Antibody variants against the NTR domain of procollagen C-endopeptidase enhancer 2

Target, the NTR domain of human procollagen C-endopeptidase enhancer 2: CQQKCRRTGTLEGNYCSSDFVLAGTVITTITRDGSLHATVSIINIYKEGNLAIQQAGKNMSARLTVVCKQCPLLRRGLNYIIMGQVGEDGRGKIMPNSFIMMFKTKNQKLLDALKNKQC

Starting antibody Fv, with VH and VL each numbered sequentially: VH: EVQLVESGGGLVQPGRSLRLSCTASGFTLSNLYIDWVRQAPGKGLEWVAEILNREGLVHTEYAESVKGRFTISRDDSKSIVYLQMNSLRTEDTALYYCTRTQEIIEYYDDYDVMDVWGKGTTVTVSS VL: DIQMTQSPSSVSASVGDRVTITCRASQSIYDFLNWYQQKPGKAPKLLIYKASTLQSGVPSRFSGSGSGTDFTLTISSLQPEDFASYFCQQLEFTPYTFGGGTKVEME

Co-folded model of the target and the binder:
């Protein structure tokens, strides 16, 4: 974990190389064993991969781990576009260079264009 | 020197059209938003329209008050952004600024700022 | 749409005074708030972004604070060049919206 905590690459490149791509609201965040964990309520799944989705009725959520402890927590209550790799336990892994951005109105149209893209 | 210069303003009658130009120098337009913001006489600032070309994906947005009448477009080879204003109304009378909107990225968060403004071009719509 | 309510609409102040301007959003915008200065006949100039971060070249007498819905711009010791109008702006949600402005006047 010596890497700087900043996204790298292009939006399309990260969409294609990531195991999962979702938009979600950060519900809980905790620090455990030096690792940062978040539960997100899913707004939309653009690319599910092998990500474990927890479902309770109509509510869908996913668990994410920020792998490097020097990287900050996702901010509770905010909506993010999150791209990452799926760990062996089905949790999403957020690396220091993972592509994460705010799920703003202006970004939604860009994501919709990528949803049907063949990599 | 980073600079934006607007042109194309003038006096027109309601129902007519104008095209505003915003010429950029000292930076490239790629991965930046260009916005139009207007200020009616004695009034505050009102956002009008936005254009971005990100990775070949063009994004445009319009304030509800101008949607369907105004069209924002860009010619990156000339470093110019246009605002085509059709079916002009008296309430469109304003000083029109173009702005550079830049993303400041802090970890996971994107903080957008209008960090460069032109001097504006005046549009007067009256009979 | 997010309404940005700015107060006061004007303030009369003397050089050296502490001036405080407030801005309220109709719903939470977290810390996604910018402050601009506009002198008569000039375009707005960015002062502060992220509610409290000074833009490069802005004097340290300017400061911003707040998060959520309530924000404050403070000029700790007013200088002659600070007589101007000040606007807050949210850029989180379209349509982007500005406060109505605060005119800071001499006297």
């Amino acid at each position: 974990c010596q890497q700087k905590c900043r996204r790298t690459g292009t939006l399309e490149g990260n969409y294609c190389s990531s195991d999962f791509v979702l938009a979600g609201t950060v519900i809980t965040t905790i620090t455990r064993d030096g690792s940062l964990h978040a539960t997100v309520s899913i707004i939309n799944i653009y690319k599910e991969g092998n990500l474990a989705i927890q479902q309770a009725g109509k509510n869908m959520s996913a668990r994410l781990t920020v792998v490097c402890k020097q990287c900050p927590l996702l901010r509770r209550g905010l909506n993010y576009i999150i791209m990452g790799q799926v760990g062996e336990d089905g949790r999403g892994k957020i690396m220091p260079n993972s592509f994460i951005m705010m799920f703003k109105t202006k970004n939604q149209k860009l994501l919709d264009a990528l949803k049907n893209k063949q990599c | 020197e980073v600079q934006l210069v607007e042109s194309g303003g003038g006096l027109v009658q309601p129902g007519r059209s104008l095209r505003l130009s915003c010429t950029a120098s000292g930076f490239t337009l790629s991965n930046l938003y260009i916005d139009w913001v207007r200020q009616a006489p004695g009034k505050g600032l009102e956002w009008v329209a936005e254009i971005l070309n990100r990775e070949g994906l063009v994004h445009t947005e319009y304030a509800e008050s101008v949607k369907g009448r105004f069209t924002i477009s860009r010619d990156d080879s000339k470093s110019i952004v246009y605002l085509q204003m059709n079916s002009l109304r008296t309430e469109d009378t304003a000083l029109y600024y173009c702005t550079r909107t830049q993303e400041i990225i802090e970890y996971y968060d994107d903080y957008d700022v209008m960090d460069v403004w032109g001097k504006g071009t005046t549009v007067t719509v009256s009979s | 749409d997010i309404q940005m309510t700015q107060s006061p609409s004007s303030v009369s102040a003397s050089v050296g005074d502490r001036v405080t301007i407030t801005c309220r959003a109709s719903q939470s915008i977290y810390d996604f708030l910018n402050w601009y200065q506009q002198k008569p006949g000039k375009a707005p100039k960015l002062l502060i972004y992220k509610a409290s971060t000074l833009q490069s070249g802005v004097p340290s007498r300017f400061s911003g604070s707040g998060s959520g819905t309530d924000f404050t711009l403070t000029i700790s010791s007013l200088q002659p060049e600070d007589f101007a109008s000040y606007f807050c702006q949210q850029l989180e949600f379209t349509p982007y919206t500005f406060g109505g402005g605060t005119k800071v006047e001499m006297e």

All structures and binding changes here are a model's predictions, not measurements.

1. Q: VH Tyr33 lies against target Lys106, and VH Tyr107 against target Cys5 and Pro72. What does VH Tyr33Gln/Tyr107Asn do? A: It is predicted to leave binding about the same, so the starting design remains the template. VH Gln33 hydrogen-bonds to target Lys106, while VH Asn107 bonds to the backbone of target Gln70 and Leu73. These polar contacts may simply offset the lost aromatic packing.

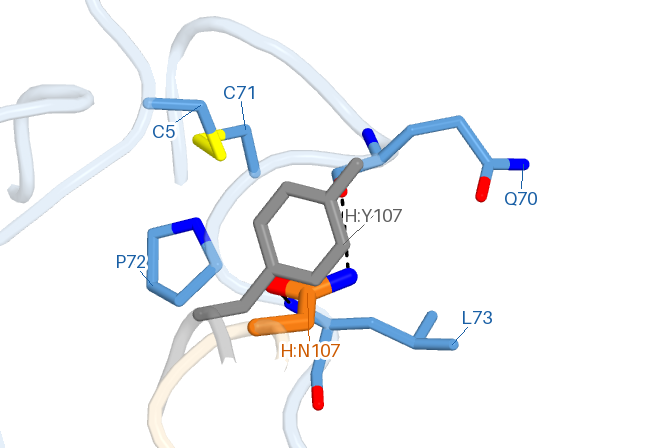
VH Tyr107Asn beside target Cys5, Gln70, Pro72 and Leu73, with the old side chain gray, the new one orange and target residues blue. Each close-up shows one of several predicted models, with close polar atoms joined by dashes; the text goes by what most predictions agree on, which may be fewer bonds.

2. Q: VH Glu55 hydrogen-bonds to the backbone of target Leu11 and Glu12, and VH Asp112 forms salt bridges with target Lys104 and Lys106. How does VH Glu55Thr/Asp112Tyr fare? A: The pair is predicted to impair binding greatly, and the antibody can no longer be placed reliably. Removing acidic groups from a largely basic site is a likely cause, though either edit could be responsible.

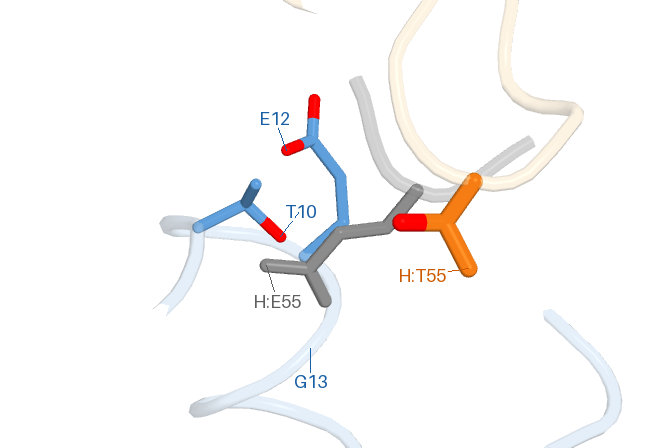
VH Glu55Thr near target Thr10, Glu12 and Gly13, with the template overlaid on the new pose.

3. Q: VH Tyr111 hydrogen-bonds to target Arg75, while VL Tyr30 touches target Leu78 and bonds to the backbone of target Gly77. What follows from VH Tyr111Gln/VL Tyr30Ala? A: Predicted binding is severely impaired, and the pose is uncertain. Alanine probably leaves target Leu78 uncovered, and glutamine may not reach the arginine, but the effects cannot be separated.

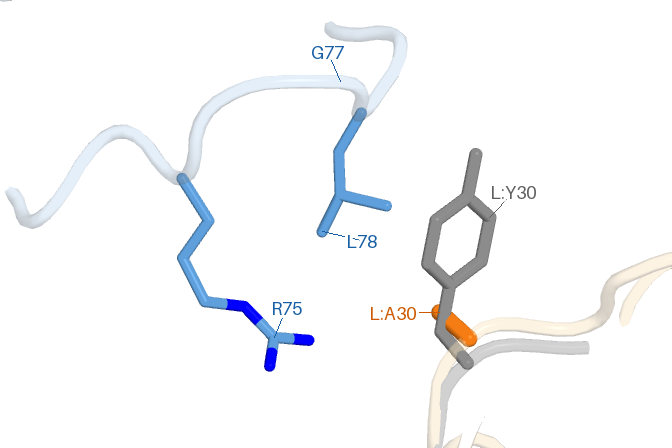
VL Tyr30Ala beside target Arg75, Gly77 and Leu78.

4. Q: VH Tyr107 rests on target Cys5 and Pro72. VH Asp110 pairs with target Arg7 and hydrogen-bonds to target Met102 and Lys104. What about VH Tyr107Met/Asp110Val? A: This variant is predicted to impair binding heavily and yields no dependable pose. Valine cannot make aspartate's salt bridge or side-chain hydrogen bond, a plausible cost, although the methionine may contribute too.

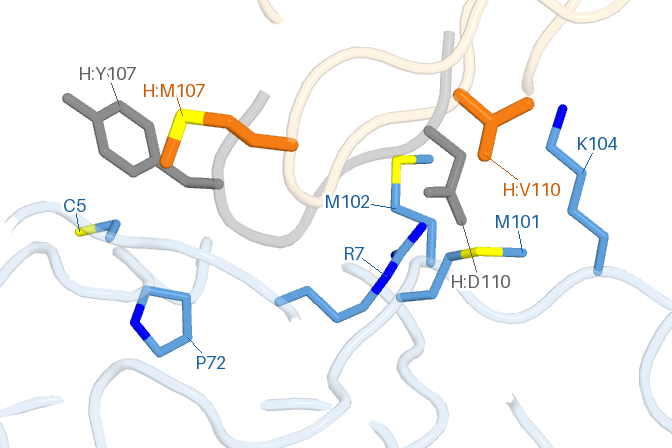
VH Tyr107Met/Asp110Val with target Cys5, Arg7, Pro72, Met102 and Lys104.

5. Q: VH Val58 has no consistent target contact, and VL Tyr30 meets target Gly77 and Leu78. What is the effect of VH Val58Ile/VL Tyr30Phe? A: It is predicted to improve binding slightly and becomes the template. VL Phe30 gives up the hydrogen bond but lies against both residues, suggesting that the ring matters more than the hydroxyl. VH Ile58 grazes target Leu110, and VH Tyr33 gains a hydrogen bond to target Lys106.

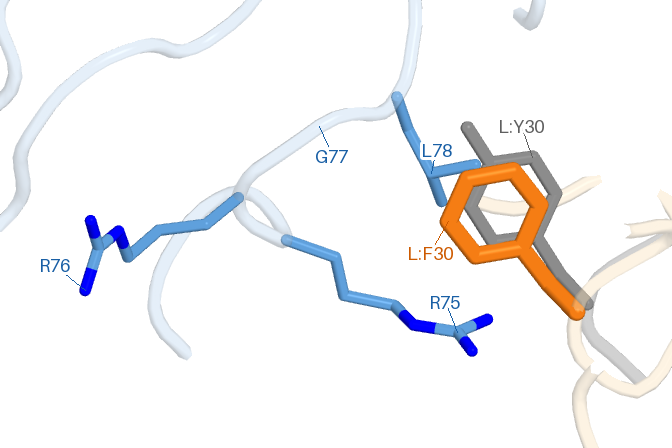
VL Tyr30Phe alongside target Arg75, Arg76, Gly77 and Leu78.

6. Q: VH Tyr107 covers target Cys5 and Pro72. VH Tyr108 bonds to that proline's backbone and sits among target Leu73, Leu74, Tyr80 and Ile100. How does VH Tyr107Gly/Tyr108Phe compare? A: Predicted binding improves a little, and both edits carry forward. VH Gly107 makes only light contact, while VH Phe108 settles against target Val66, Cys71, Leu74 and Ile100, a nonpolar patch that may suit a ring without a hydroxyl. VH Glu103 also gains a salt bridge to target Arg7.

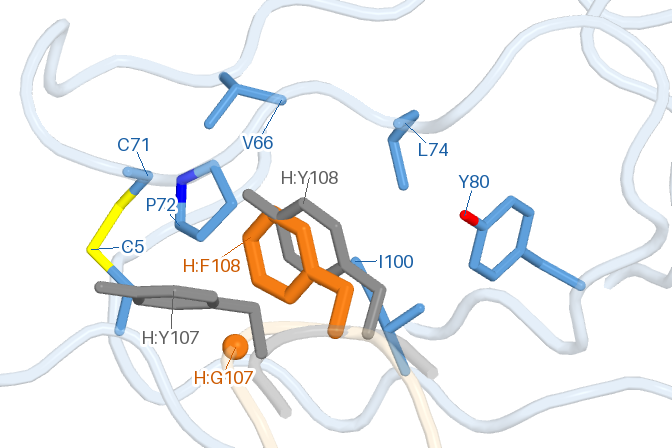
VH Tyr107Gly/Tyr108Phe with target Val66, Cys71, Pro72, Leu74 and Ile100.

7. Q: VH Phe108 occupies that nonpolar patch, and VL Leu91 just reaches target Lys104. What happens with VH Phe108Lys/VL Leu91Tyr? A: The edits are predicted to impair binding sharply, leaving no trustworthy pose. Placing a charge among hydrophobic side chains is the likelier problem, though the lysine is not tested alone.

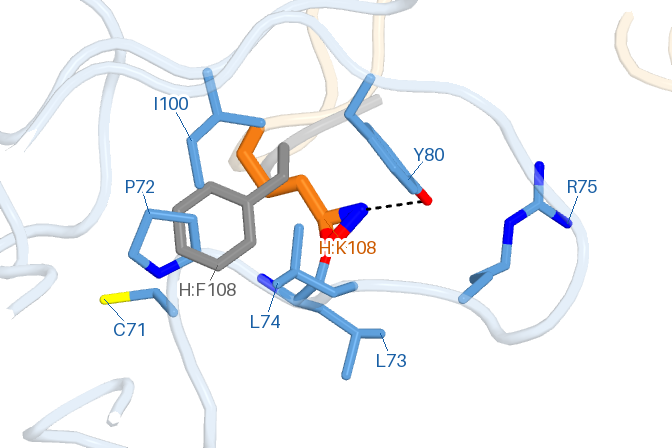
VH Phe108Lys with target Cys71, Leu74, Tyr80 and Ile100.

8. Q: VH Gly107 skims target Cys5, Arg6 and Pro72, next to VH Phe108 in its patch. What does VH Gly107Asn/Phe108Tyr bring? A: A large impairment of binding is predicted. VH Asn107 bonds to the backbone of target Leu73, and VH Tyr108 to that of target Arg6, Arg7, Pro96 and Ser98. VH Glu103 and Ile105 lose hold of target Arg7, so the loop may be rearranging unfavorably. Variant 1 tolerates this same residue pair, however, so the explanation is incomplete.

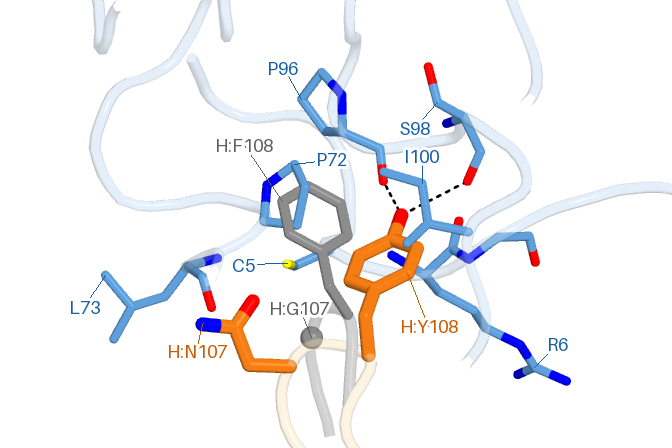
VH Gly107Asn/Phe108Tyr with target Arg6, Arg7, Leu73, Pro96 and Ser98.

9. Q: VH Tyr33 leans on target Lys106, while VH Thr101 makes no lasting target contact. How does VH Tyr33Gln/Thr101Val do? A: It is predicted to improve binding slightly and takes over as the template. VH Gln33 hydrogen-bonds to target Lys106 and VH Val101 brushes it, while VL Tyr96 loses its bond to that lysine. Glutamine's amide suits a lysine partner, but the same edit brings no net gain in variant 1, so the valine or the surrounding changes may matter.

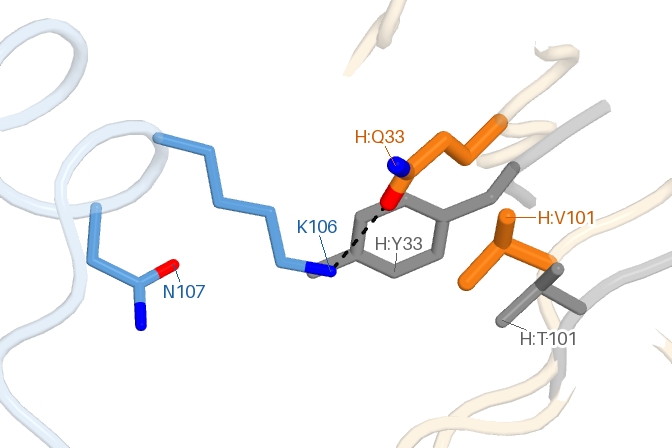
VH Tyr33Gln/Thr101Val near target Lys106 and Asn107.

10. Q: VL Leu91 lightly touches target Lys104, and VL Glu92 only grazes target Met102 and Lys104. What comes of VL Leu91Ser/Glu92Phe? A: The pair is predicted to improve binding, and both edits join the template. VL Ser91 stays marginal, but VL Phe92 lies against target Leu78 and Met102. Covering these hydrophobic side chains with a ring plausibly helps, although the serine's share is unknown. Elsewhere, VH Glu103 gains a salt bridge to target Lys106.

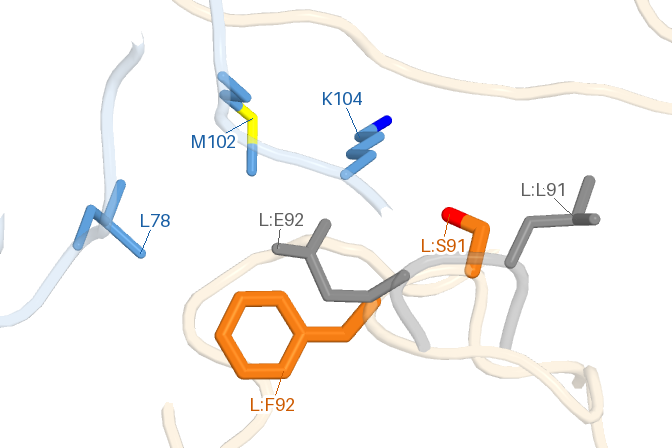
VL Leu91Ser/Glu92Phe beside target Leu78, Met102 and Lys104.

11. Q: VH Leu57 rests against target Leu110, and VL Ser91 scarcely meets target Lys104. What does VH Leu57Glu/VL Ser91Tyr do? A: Predicted binding is essentially unchanged, and the template stays. VH Glu57 still lies against target Leu110, while VL Tyr91 finds no consistent target partner. Both positions appear to tolerate quite different side chains.

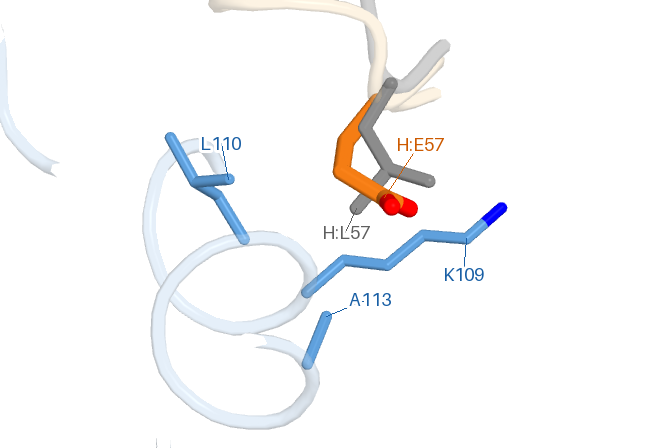
VH Leu57Glu near target Lys109, Leu110 and Ala113.

12. Q: VH Tyr111 hydrogen-bonds to target Arg75, and VL Phe92 covers target Leu78 and Met102. How about VH Tyr111Trp/VL Phe92Leu? A: Binding is predicted to hold about level, and neither edit is kept. Both new side chains only brush the old partners. The thinner contacts do not explain the result, which suggests that neither this hydrogen bond nor a ring at VL position 92 is essential.

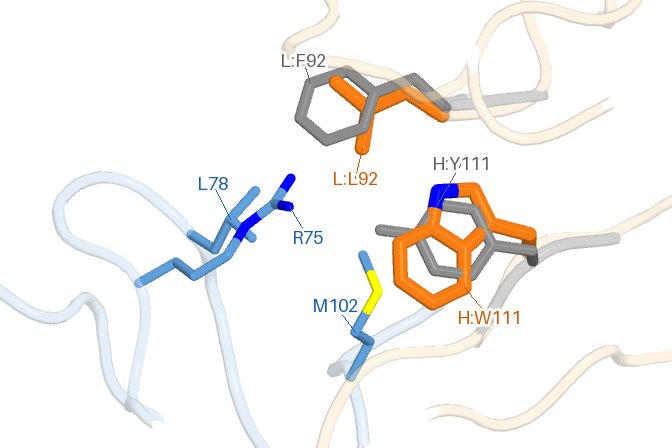
VH Tyr111Trp/VL Phe92Leu with target Arg75, Leu78 and Met102.

13. Q: VH Gly107 grazes target Pro72, while VH Asp109 forms a salt bridge with target Arg75 and a hydrogen bond with target Tyr80. What follows from VH Gly107Leu/Asp109Leu? A: This is predicted to impair binding. VH Leu107 just reaches target Arg75, and VH Leu109 contacts target Arg75, Leu78, Tyr80 and Met102. The new packing probably fails to repay the lost polar bonds, and replacing glycine may also strain the loop.

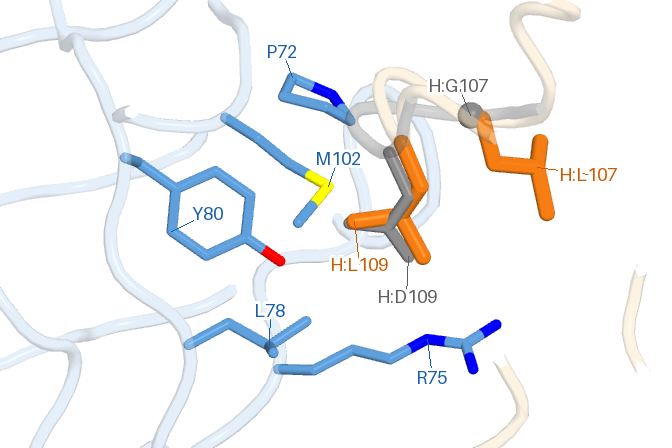
VH Gly107Leu/Asp109Leu with target Pro72, Arg75, Leu78, Tyr80 and Met102.

14. Q: VH Asp110 pairs with target Arg7 and bonds to the backbone of target Met102. VL Phe32 lies on target Leu78 and Met102. How does VH Asp110Met/VL Phe32Val fare? A: Impaired binding is predicted. VH Met110 keeps contact with target Met101 and Lys104 but loses aspartate's side-chain bonds, and VL Val32 only skims target Met102 and Lys104. The missing charge and the reduced hydrophobic cover could each contribute.

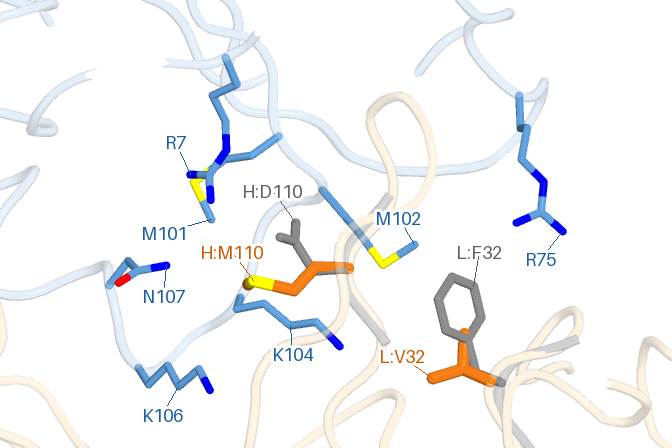
VH Asp110Met/VL Phe32Val with target Arg7, Met101, Met102 and Lys104.

15. Q: VH Leu52 lies along target Lys106, and VH Gly107 brushes target Pro72. What is the effect of VH Leu52Gln/Gly107Met? A: The variant is predicted to impair binding greatly. VH Gln52 hardly reaches the lysine, and VH Met107 makes only glancing contact with target Cys5, Gln70 and Leu73. VH Arg54 loses its bond to target Asn107 and nears the like-charged target Arg7. Looser packing and repulsion may both be involved.

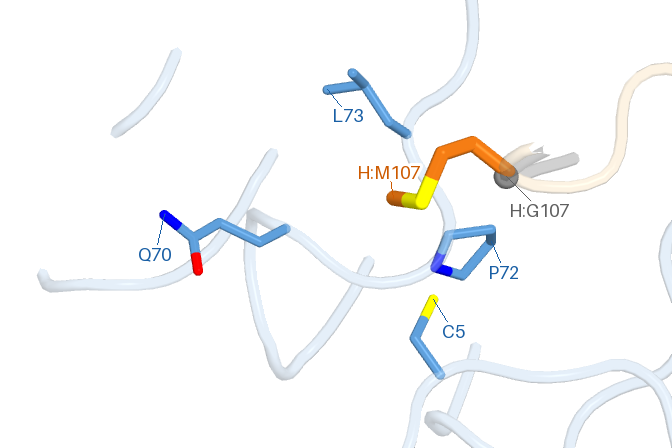
VH Gly107Met beside target Cys5, Gln70, Pro72 and Leu73.

16. Q: With VH Leu52 against target Lys106 and VL Phe32 against target Leu78 and Met102, what does VH Leu52Trp/VL Phe32Gln do? A: Predicted binding is strongly impaired, and the pose shifts. VH Trp52 contacts target Lys106 and Leu110. VL Gln32 keeps target Met102 and bonds to target Lys104, but leaves target Leu78. The bulky indole may displace the antibody, while losing the VL ring may loosen its hold.

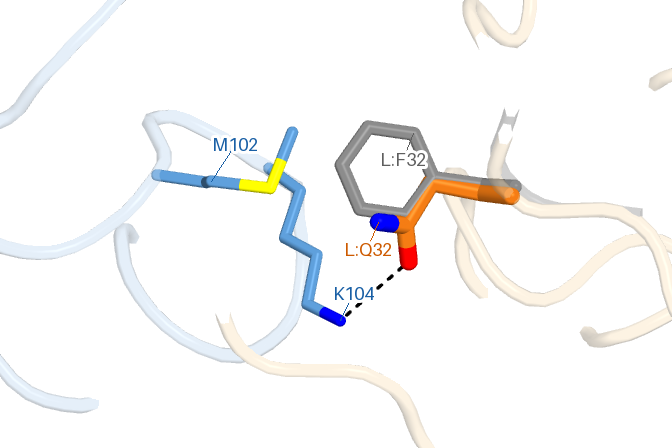
VL Phe32Gln near target Met102 and Lys104, with the template overlaid on the new pose.

17. Q: VH Arg54 touches target Leu11 and bonds to target Asn107, close to the like-charged target Lys106. VH Asp110 pairs with target Arg7. What about VH Arg54Asp/Asp110Tyr? A: Together they are predicted to impair binding severely. VH Asp54 meets target Leu110, and VH Tyr110 lies over target Met102, Lys104 and Lys106 and bonds to target Asn107. Any relief from repulsion seems outweighed by the lost salt bridge and by VH Glu55 leaving target Thr10 and Leu11.

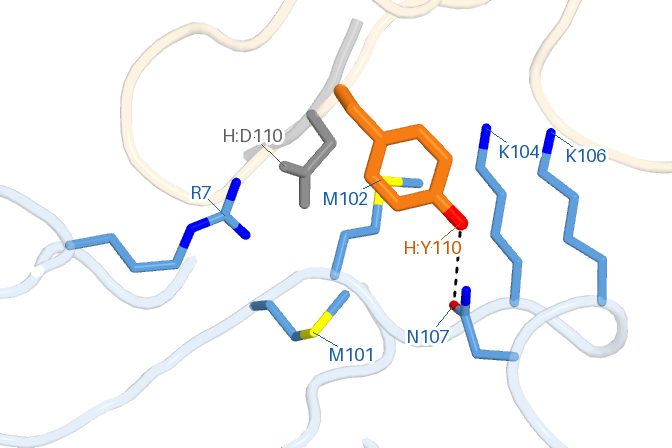
VH Asp110Tyr with target Arg7, Met102, Lys104, Lys106 and Asn107.

18. Q: VH Leu52 and Glu103 both lie against target Lys106, the glutamate forming a salt bridge. What happens with VH Leu52Trp/Glu103Val? A: Binding is predicted to be heavily impaired. The antibody adopts a different pose, with VH Trp52 on target Gln3 and Lys4 and VH Val103 grazing the latter. Added bulk and lost charge probably undo the fit around target Lys106.

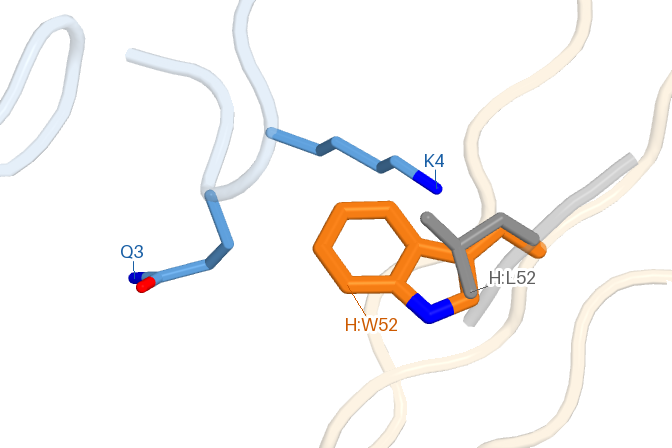
VH Leu52Trp near target Gln3 and Lys4, with the template overlaid on the new pose.

The best design overall is variant 10, which is predicted to bind far better than the start and has a confidently modelled interface. It carries VH Tyr33Gln/Val58Ile/Thr101Val/Tyr107Gly/Tyr108Phe and VL Tyr30Phe/Leu91Ser/Glu92Phe.

Its sequence: VH: EVQLVESGGGLVQPGRSLRLSCTASGFTLSNLQIDWVRQAPGKGLEWVAEILNREGLIHTEYAESVKGRFTISRDDSKSIVYLQMNSLRTEDTALYYCTRVQEIIEGFDDYDVMDVWGKGTTVTVSS VL: DIQMTQSPSSVSASVGDRVTITCRASQSIFDFLNWYQQKPGKAPKLLIYKASTLQSGVPSRFSGSGSGTDFTLTISSLQPEDFASYFCQQSFFTPYTFGGGTKVEME

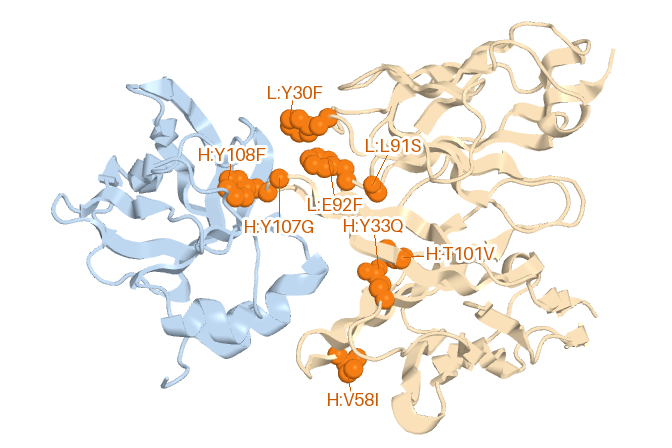
The final complex, with the target pale blue, the antibody pale orange and side chains that differ from the start as orange spheres.

The predictions favor a binder that meets this target's basic residues with acidic ones: VH Asp109 for target Arg75, VH Asp110 for target Arg7, VH Asp112 for target Lys104 and Lys106, and VH Glu103 for target Lys106. Around that last lysine they favor a hydrogen-bonding VH Gln33 and a medium-sized, nonpolar VH Leu52. Nearby, VH Arg54 bonds to target Asn107, and VH Glu55 to the backbone of target Leu11 and Glu12.

They also favor hydrophobic cover. VH Phe108, next to a flexible VH Gly107, fits the patch around target Leu74, Tyr80 and Ile100, while VL Phe30, Phe32 and Phe92 cover the surface around target Leu78 and Met102. Leucine appears tolerable at VL position 92, and VH position 57 and VL position 91 seem permissive.

The changes to avoid are those that accompany predicted losses: removing the acidic residues of VH CDR3, putting a charge at VH position 108, placing tryptophan or glutamine at VH position 52, replacing VH Gly107 once it is present, and stripping the rings from VL positions 30 or 32. Because every variant pairs two edits, each single-position preference remains an inference.